The ribosome maturation factor RimP from an Ignavibacteria bacterium poses a mixed chemical problem. The site considered here combines the edge of a β-strand, whose backbone needs hydrogen-bonding partners, with a neighbouring helix on which hydrophobic side chains lie among charges of both signs. A binder has to cover the greasy parts without stranding the polar ones. All structures and outcomes below were computed, and no statement about binding has been tested by experiment.

Target sequence: MGCETHFFFAEMENQLNKLIFGFLGEKGYGIIDMIERGERGTKVVEIFVDNEEGLMLDELAKLNRDLNRMIDDNFPVNDISKLVISSPGAERPFKYIWQLKKHLGRILEIEFENGEKTEGKLLEADEESNGILMIEVVNKNSPKISTGEIRAVNFGDIKEVKVKISFSK

Starting design, a 77-residue minibinder: MKEEEPVYYYFKIEAVRDPKDGRRRIVLELEYTDENGKDEFRIQIYYDEDGELVILGEAPTEEAREILERVVEIFLE

Folding the sequences together gives this model.
């Protein structure tokens, strides 16, 4: 009950947030974060979105256009000076296990709640079990070196997980 | 034979309202990776005082240019 839809609705009390969540959800996008902040006496709304298939920039442009129109239609006297829709950046930790599905085969950087830090090649991410499988890679900053070991991890034990960005050669 | 470089597109769409006339300036940002490392580009799309469409900035790759063209078409609809 506490982390379920009832508490989520309490966090989405204002009509603007309900409009935004409803619109993006109907289009198949997950909201990773939504930030409202004041700027020069106006409001800036920034929305980080993701999906399981991979984001398309022209789709996000359409979302921004359509969402702006819907906001203006429903709240014609609004103080929003800037509406931002973006993909999650490379430096933004994954919030949900479903975000990992499109990154199979990529190297993840993981910090656990207990402070352990490791890197591993993602083999599997399963929402139902909330578990991931990875092949641990040698971490040059750790006295414990593990090569090729398969490790099962519960996503709930992770404090922070990011994809390691590889620049091609 | 050519090795494909990963081209990573981090992207952001900002719709910025002009307080004077309520028209919106669209700011598009993309981040990409090539042989020289990580770089980014920024495009602005807006209507000037005469009502003419202005596009500031240039796409650094053919793929980015094609994406920009589609984004412009979307905002013209």

In the starting model, the binder's first strand ran along the target from Ser81 to Ser87, while its second strand and its helix faced the target helix spanning Leu57 to Asp72. Each mutant was made from the current lead, initially this design, and compared with it. All substitutions were in the binder.

## Mutant 1: position 10

Changing tyrosine 10 to phenylalanine left predicted affinity about the same. On the binder's first strand, the tyrosine had rested against the target's Ser87, Pro88 and Gly89, and the phenylalanine lay against Ser86, Ser87 and Gly89. The hydroxyl therefore seemed dispensable, but the substitution was not kept.

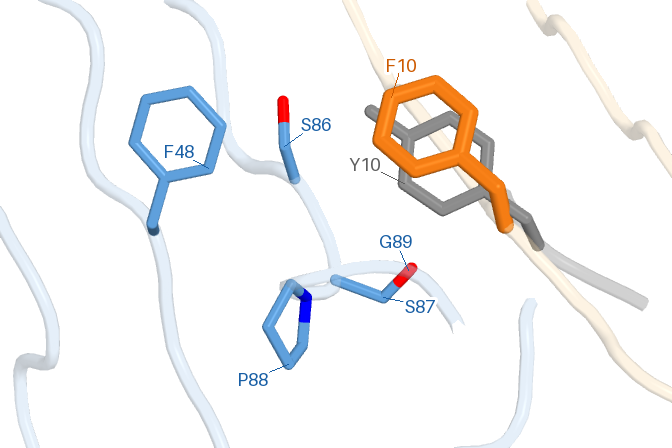
Tyrosine 10 to phenylalanine beside the target's Ser86 to Gly89, with the old side chain in gray, the new one in orange and target residues in blue. The close-ups each come from a single predicted structure, whose polar contacts are dashed; a bond that most other predictions lack is treated as absent in the text.

## Mutant 2: position 24

With arginine 24 changed to lysine, the binder was predicted to bind far worse. From the second strand, the arginine had formed a salt bridge with the target's Asp72 while touching and hydrogen bonding to Asn68. Lysine kept the charge but held no stable contact. Its shorter reach and single amino group probably could not replace a broad guanidinium group that engaged both partners.

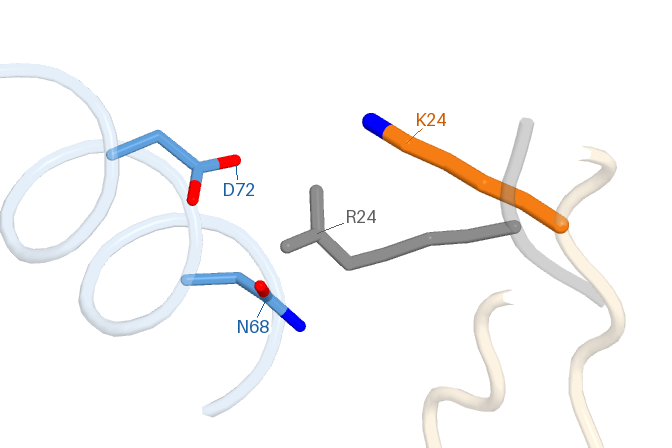
Arginine 24 to lysine, with the target's Asn68 and Asp72.

## Mutant 3: position 14

Substituting glutamate 14 to arginine brought a large predicted loss. Both side chains touched the target's Val84 from the first strand. Elsewhere, binder Tyr10 lost target Ser87 and binder Leu28 lost target Leu57, although binder Pro6 and Val71 gained contacts. These shifts do not clearly explain so large an effect. One possibility is that a positive charge was unwelcome near the target's Lys82.

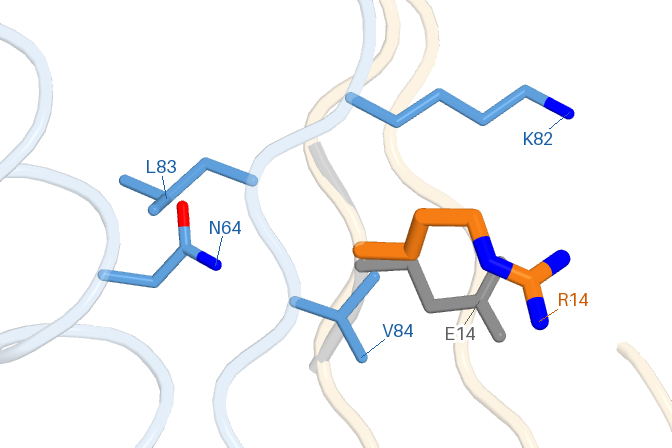
Glutamate 14 to arginine, with the target's Lys82, Leu83 and Val84.

## Mutant 4: position 11

The calculation was essentially indifferent to changing phenylalanine 11 to tyrosine. This first-strand ring had nestled among the target's Leu55, Met56, Leu57, Leu60 and Ser87. Tyrosine gave up Leu55 and Met56 but kept the rest, along with the backbone hydrogen bonds to Ser87. The patch apparently tolerated either ring, and the starting design remained the current lead.

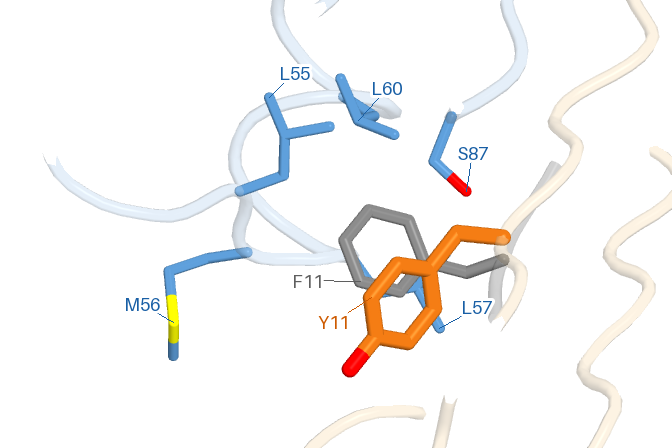
Phenylalanine 11 to tyrosine, with the target's Leu55, Met56, Leu57, Leu60 and Ser87.

## Mutant 5: positions 8, 14 and 17

Tyrosine 8 to valine, glutamate 14 to threonine and arginine 17 to histidine, all on the first strand, were together strongly disfavored by the calculation. Val8 no longer reached the target's Ala90, while Thr14 touched Lys82 as well as Val84. Arg17 had made a salt bridge to the target's Asp72 and hydrogen bonds to Asn78, but histidine kept only the backbone pairing with Ser81. Losing that polar network is a plausible cause, though it cannot be separated from the other changes.

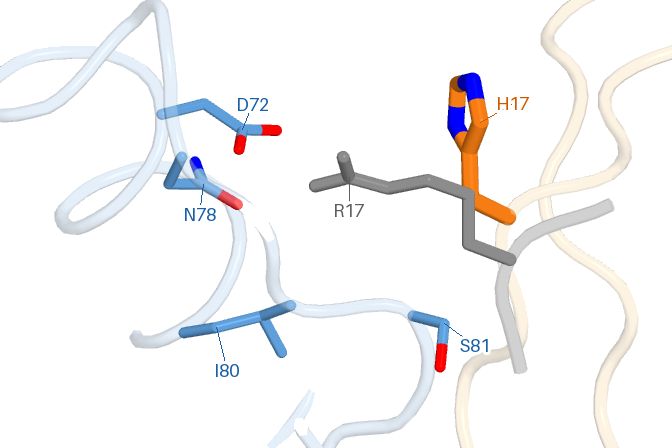
Arginine 17 to histidine, with the target's Asp72, Asn78, Ile80 and Ser81.

## Mutant 6: position 70

Predicted affinity fell sharply when arginine 70 was changed to methionine. From the binder's helix, the arginine had both leaned on the target's Asp58 and formed a salt bridge with it. Methionine still touched Asp58 but offered no countercharge, which suggests that the ion pair mattered and that a long side chain alone was insufficient.

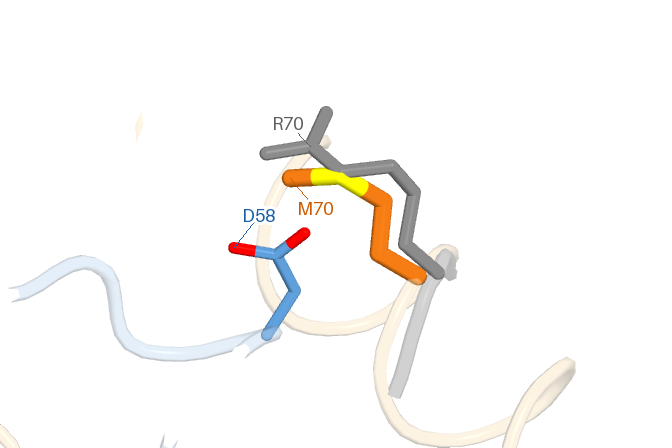
Arginine 70 to methionine, with the target's Asp58.

## Mutant 7: positions 3, 15 and 77

Combining glutamate 3 to lysine, alanine 15 to proline and glutamate 77 to aspartate gave a large predicted loss. The binder could not be placed reliably, so only the old contacts offer clues. Glu3, near the amino terminus, had no lasting partner. Ala15 had paired through its backbone with the target's Leu83, and proline, which lacks an amide hydrogen, generally disrupts such strand pairing. The terminal Glu77 had formed a salt bridge with the target's Arg65, which a shorter aspartate might miss.

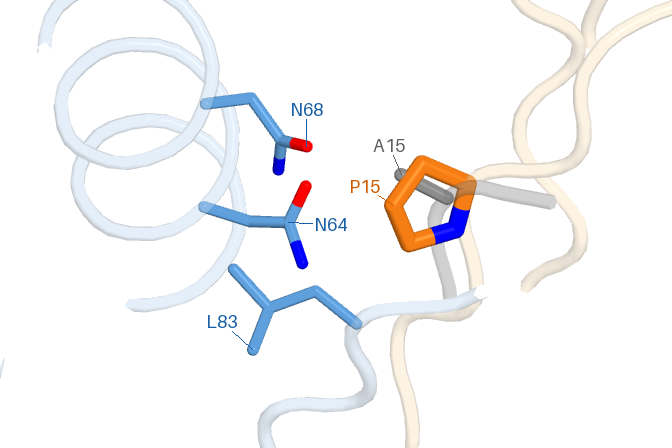
Alanine 15 to proline, with the target's Asn64, Asn68 and Leu83.

## Mutant 8: positions 6, 10 and 38

The mutant carrying proline 6 to serine, tyrosine 10 to leucine and lysine 38 to arginine was predicted to bind worse. Loop position 6 made no stable contact in either form. Leu10 touched only the target's Gly89, giving up Ser87 and Pro88. New interactions did not rescue the mutant, among them salt bridges from Arg38, on the third strand, to target Glu91 and from binder Lys12 to target Glu46. Since phenylalanine had been tolerated at position 10, the missing flat ring is a reasonable but unproven suspect.

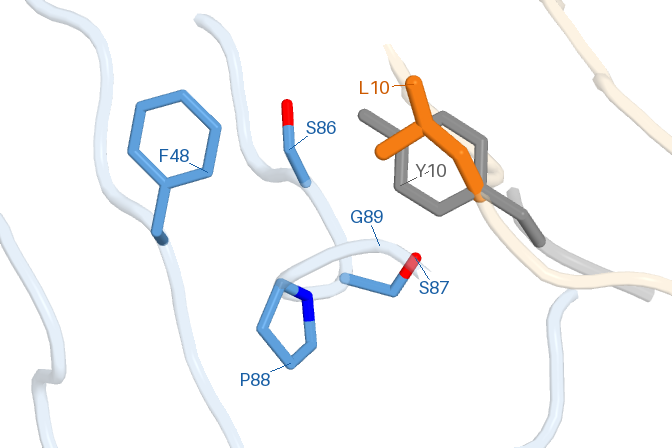
Tyrosine 10 to leucine, with the target's Ser86, Ser87, Pro88 and Gly89.

## Mutant 9: positions 17, 24 and 38

Arginine 17 to methionine, arginine 24 to aspartate and lysine 38 to tyrosine made predicted affinity fall steeply. No trustworthy binding arrangement emerged. Lys38 had been free of stable target contacts, but both arginines had paired with the target's Asp72. Removing them and introducing a like charge nearby would be expected to hurt, although the individual contributions remain unknown.

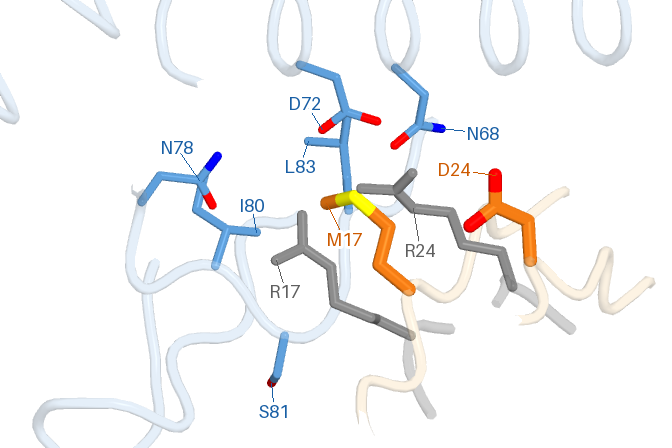
Arginine 17 to methionine and arginine 24 to aspartate, with the target's Asn68, Asp72, Asn78 and Ser81.

## Mutant 10: positions 14, 24 and 77

Glutamate 14 to tyrosine, arginine 24 to leucine and glutamate 77 to tyrosine were heavily disfavored as a set. Here too, the binder's position was uncertain. The new side chains could not reproduce the salt bridges from Arg24 to target Asp72 or from Glu77 to target Arg65, and the fate of position 14's contact with Val84 was unclear. The result fitted the earlier sensitivity of positions 14 and 24 without singling out either.

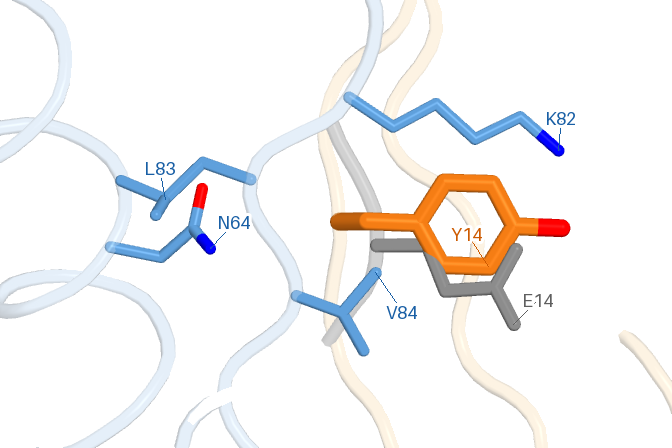
Glutamate 14 to tyrosine, with the target's Lys82, Leu83 and Val84.

## Mutant 11: positions 11, 13 and 36

With phenylalanine 11 to tyrosine, isoleucine 13 to valine and asparagine 36 to phenylalanine, the binder was predicted to bind better. Tyr11 kept the target's Leu55 and Leu57 but no longer nestled against Met56, Leu60 or Ser87. Val13, further along the first strand, let go of Leu57 while staying against Leu60, Ala61 and Asn64. Both preserved their backbone hydrogen bonds. Loop position 36 had no stable target contact before or after, and binder Tyr9 newly touched target Ile165.

The contacts give no clear explanation. Tyr11 alone had been neutral, which points to the other substitutions or to the combination. All three were carried forward in the new current lead.

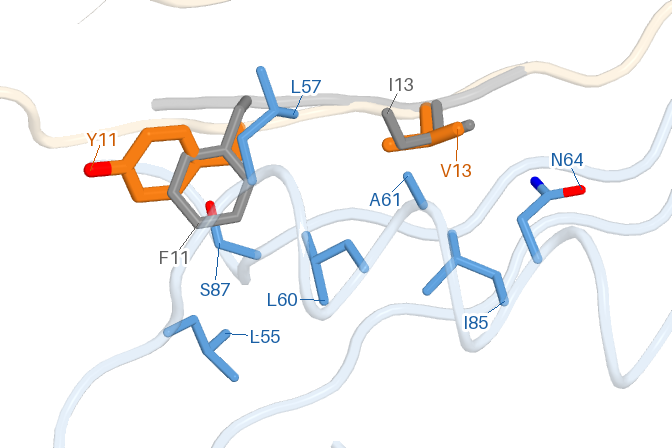
Isoleucine 13 to valine and phenylalanine 11 to tyrosine, with the target's Leu55, Leu57, Leu60, Ala61, Asn64, Ile85 and Ser87.

## Mutant 12: position 11

Taking tyrosine 11 to tryptophan produced a predicted loss. The larger ring kept the target's Leu57 and exchanged Leu55 for Leu60, with the backbone bonds to Ser87 intact. Target Ile165 switched partners from binder Tyr9 to Tyr8. A patch that accepted phenylalanine or tyrosine may have accommodated the fused rings only by shifting the neighbouring strand.

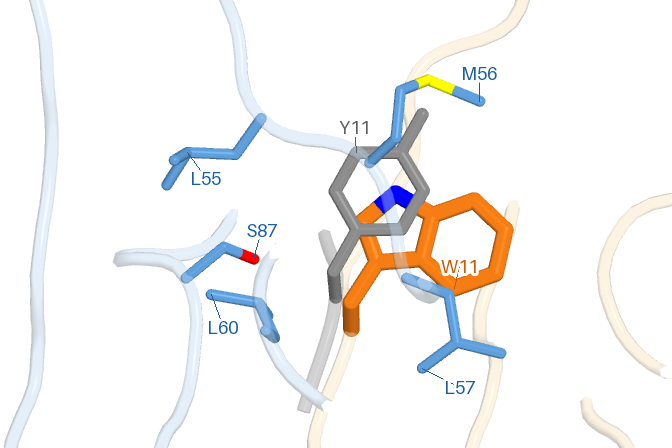
Tyrosine 11 to tryptophan, with the target's Leu55, Met56, Leu57, Leu60 and Ser87.

## Mutant 13: position 13

Predicted affinity fell on changing valine 13 to alanine. The backbone bonds to the target's Asn64 and Ile85 survived, but the side chain no longer reached Ala61. Binder Ile74 also lost target Ala61 and Arg65, and binder Tyr9 lost Ile165, while binder Glu5 picked up Phe167 and Ser168. A methyl group was probably too small for a space that isoleucine and valine had both occupied.

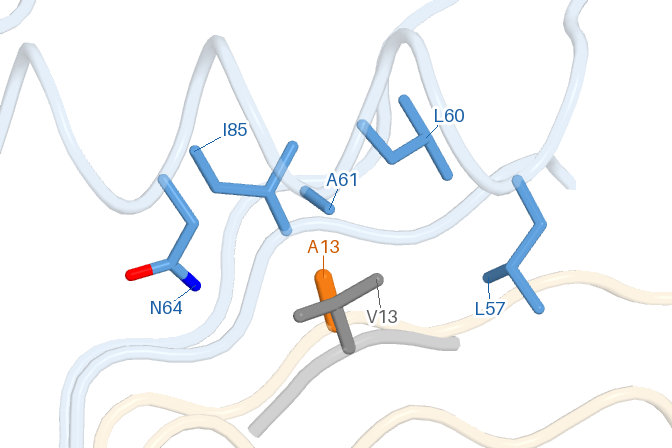
Valine 13 to alanine, with the target's Leu60, Ala61, Asn64 and Ile85.

## Mutant 14: position 34

Aspartate 34 to tryptophan was disfavored by the calculation. This loop position only grazed the target's Phe167 in either form, so the large ring bought no real interface. Binder Tyr8 and Tyr11 gained contacts, while binder Tyr9 lost target Ile165 and binder Ile74 lost target Ala61. An indirect effect on the loop is possible, but the contacts leave the cause open.

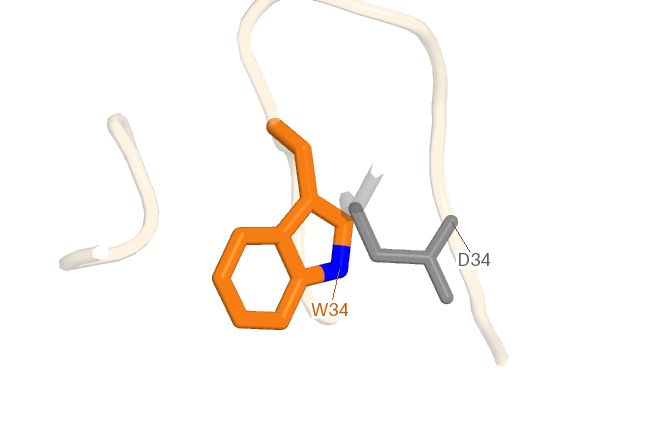
Aspartate 34 to tryptophan, with the old binder laid onto the new pose and no target residue close enough to draw.

## Mutant 15: position 26

Changing isoleucine 26 to methionine yielded a predicted gain. The isoleucine, on the second strand, had made no stable target contact, whereas methionine reached Ala61 on the target helix. Binder Arg17 also gained a hydrogen bond to the backbone of target Ile80, although binder Phe75 lost target Ala61 and Arg65. The longer, unbranched side chain plausibly fitted better over the small alanine. This mutant became the current lead.

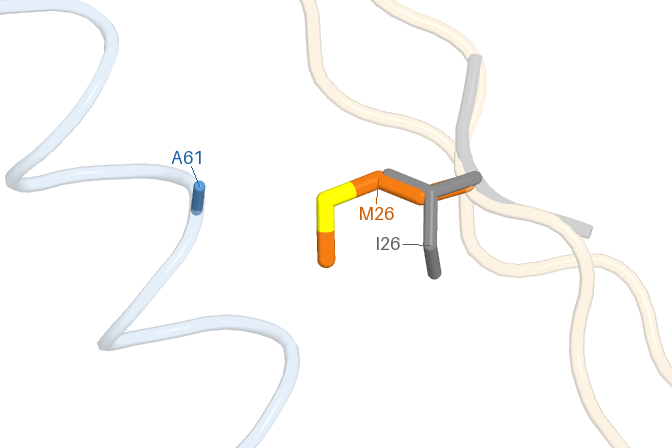
Isoleucine 26 to methionine, with the target's Ala61.

## Mutant 16: positions 1, 28 and 60

Methionine 1 to serine, leucine 28 to isoleucine and proline 60 to leucine gave a binder predicted to bind much worse. Its loop positions 1 and 60 stayed without stable target contacts, and Ile28, on the second strand, still touched the target's Leu57. Binder Glu5 gained target Phe167 and Ser168, while binder Glu4 lost Phe167 and binder Tyr9 lost Ala90 and Ile165. These peripheral shifts hardly account for the size of the effect, and a disturbance of the binder's own fold remains only a guess.

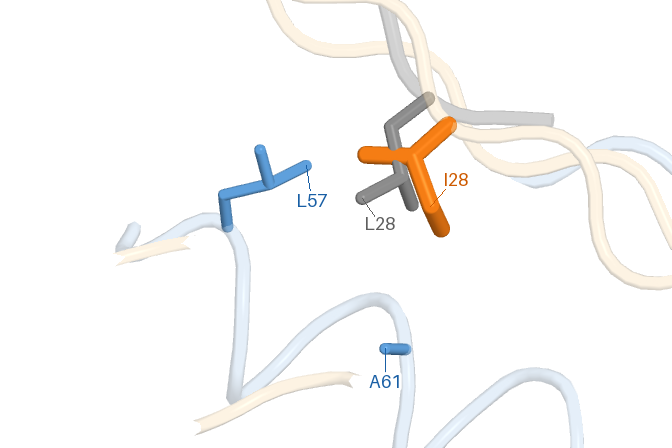
Leucine 28 to isoleucine, with the target's Leu57 and Ala61.

## Mutant 17: positions 17, 38 and 44

A large predicted loss followed arginine 17 to leucine, lysine 38 to glutamate and glutamine 44 to lysine. Leu17 stayed paired with the target's Ser81 but gave up the salt bridge to Asp72 and the hydrogen bonds to Asn78 and Ile80. Positions 38 and 44, on the third strand, had no stable target contacts in either form. Binder Tyr11 gained contacts as Glu4, Tyr9 and Tyr10 shed some. The lost arginine network is the likeliest explanation, although Arg17 was never replaced on its own.

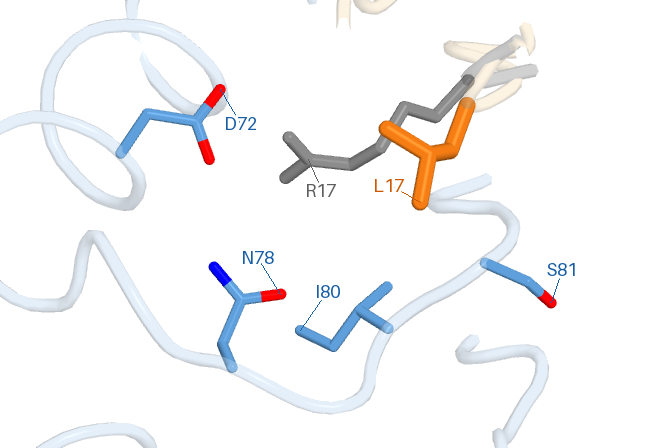
Arginine 17 to leucine, with the target's Asp72, Asn78, Ile80 and Ser81.

## Mutant 18: position 10

Tyrosine 10 to phenylalanine, now in the background of the current lead, made no appreciable difference to predicted affinity. Both rings lay along the target from Ser86 to Gly89, again suggesting that the ring mattered more than its hydroxyl. Tyrosine was retained.

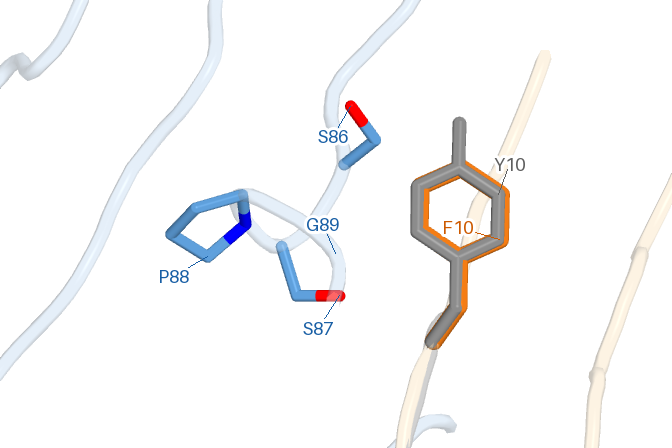
Tyrosine 10 to phenylalanine, with the target's Ser86, Ser87, Pro88 and Gly89.

## What the target wants from a binder

The best design overall was mutant 15, which carried Tyr11, Val13, Met26 and Phe36. It was predicted to bind far better than the starting design, and its interface was modelled with confidence.

Final sequence: MKEEEPVYYYYKVEAVRDPKDGRRRMVLELEYTDEFGKDEFRIQIYYDEDGELVILGEAPTEEAREILERVVEIFLE

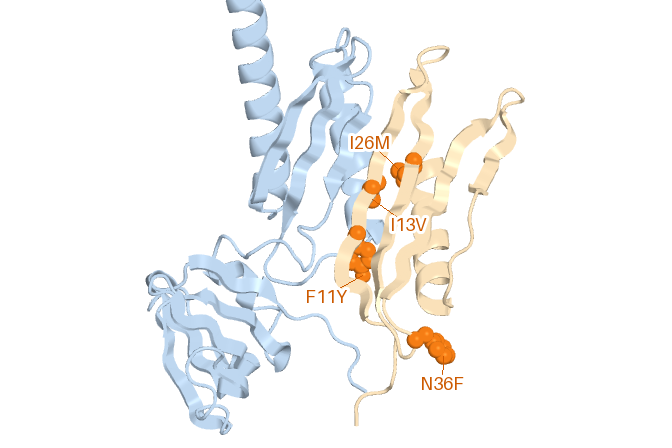
The final complex, with the target in pale blue, the binder in pale orange and the side chains that differ from the start as orange spheres.

The predictions favored an unbroken first strand, with binder positions 11, 13, 15 and 17 pairing with the target's Ser87, Ile85, Leu83 and Ser81. Proline in this stretch looked risky, though it was tried only with other substitutions.

On the hydrophobic surface, they favored fit over bulk. That meant phenylalanine or tyrosine at position 10, the same rings but not tryptophan at 11, a branched side chain larger than alanine at 13, and methionine at 26 reaching the target's Ala61. Binder Leu28, Leu30 and Ile67 covered target Leu57, and binder Val71 and Ile74 lay along the same target helix.

Around this core, the predictions favored specific charges: arginine rather than lysine at 24 for the target's Asn68 and Asp72, arginine at 70 for Asp58, and glutamate rather than arginine at 14 near Lys82. Arg17 facing target Asp72 and Glu77 facing target Arg65 also appeared worth keeping, on evidence from combined substitutions only. The main things to avoid, by these calculations, were trading such charged partners for neutral side chains and adding bulk where the target offered little to rest against.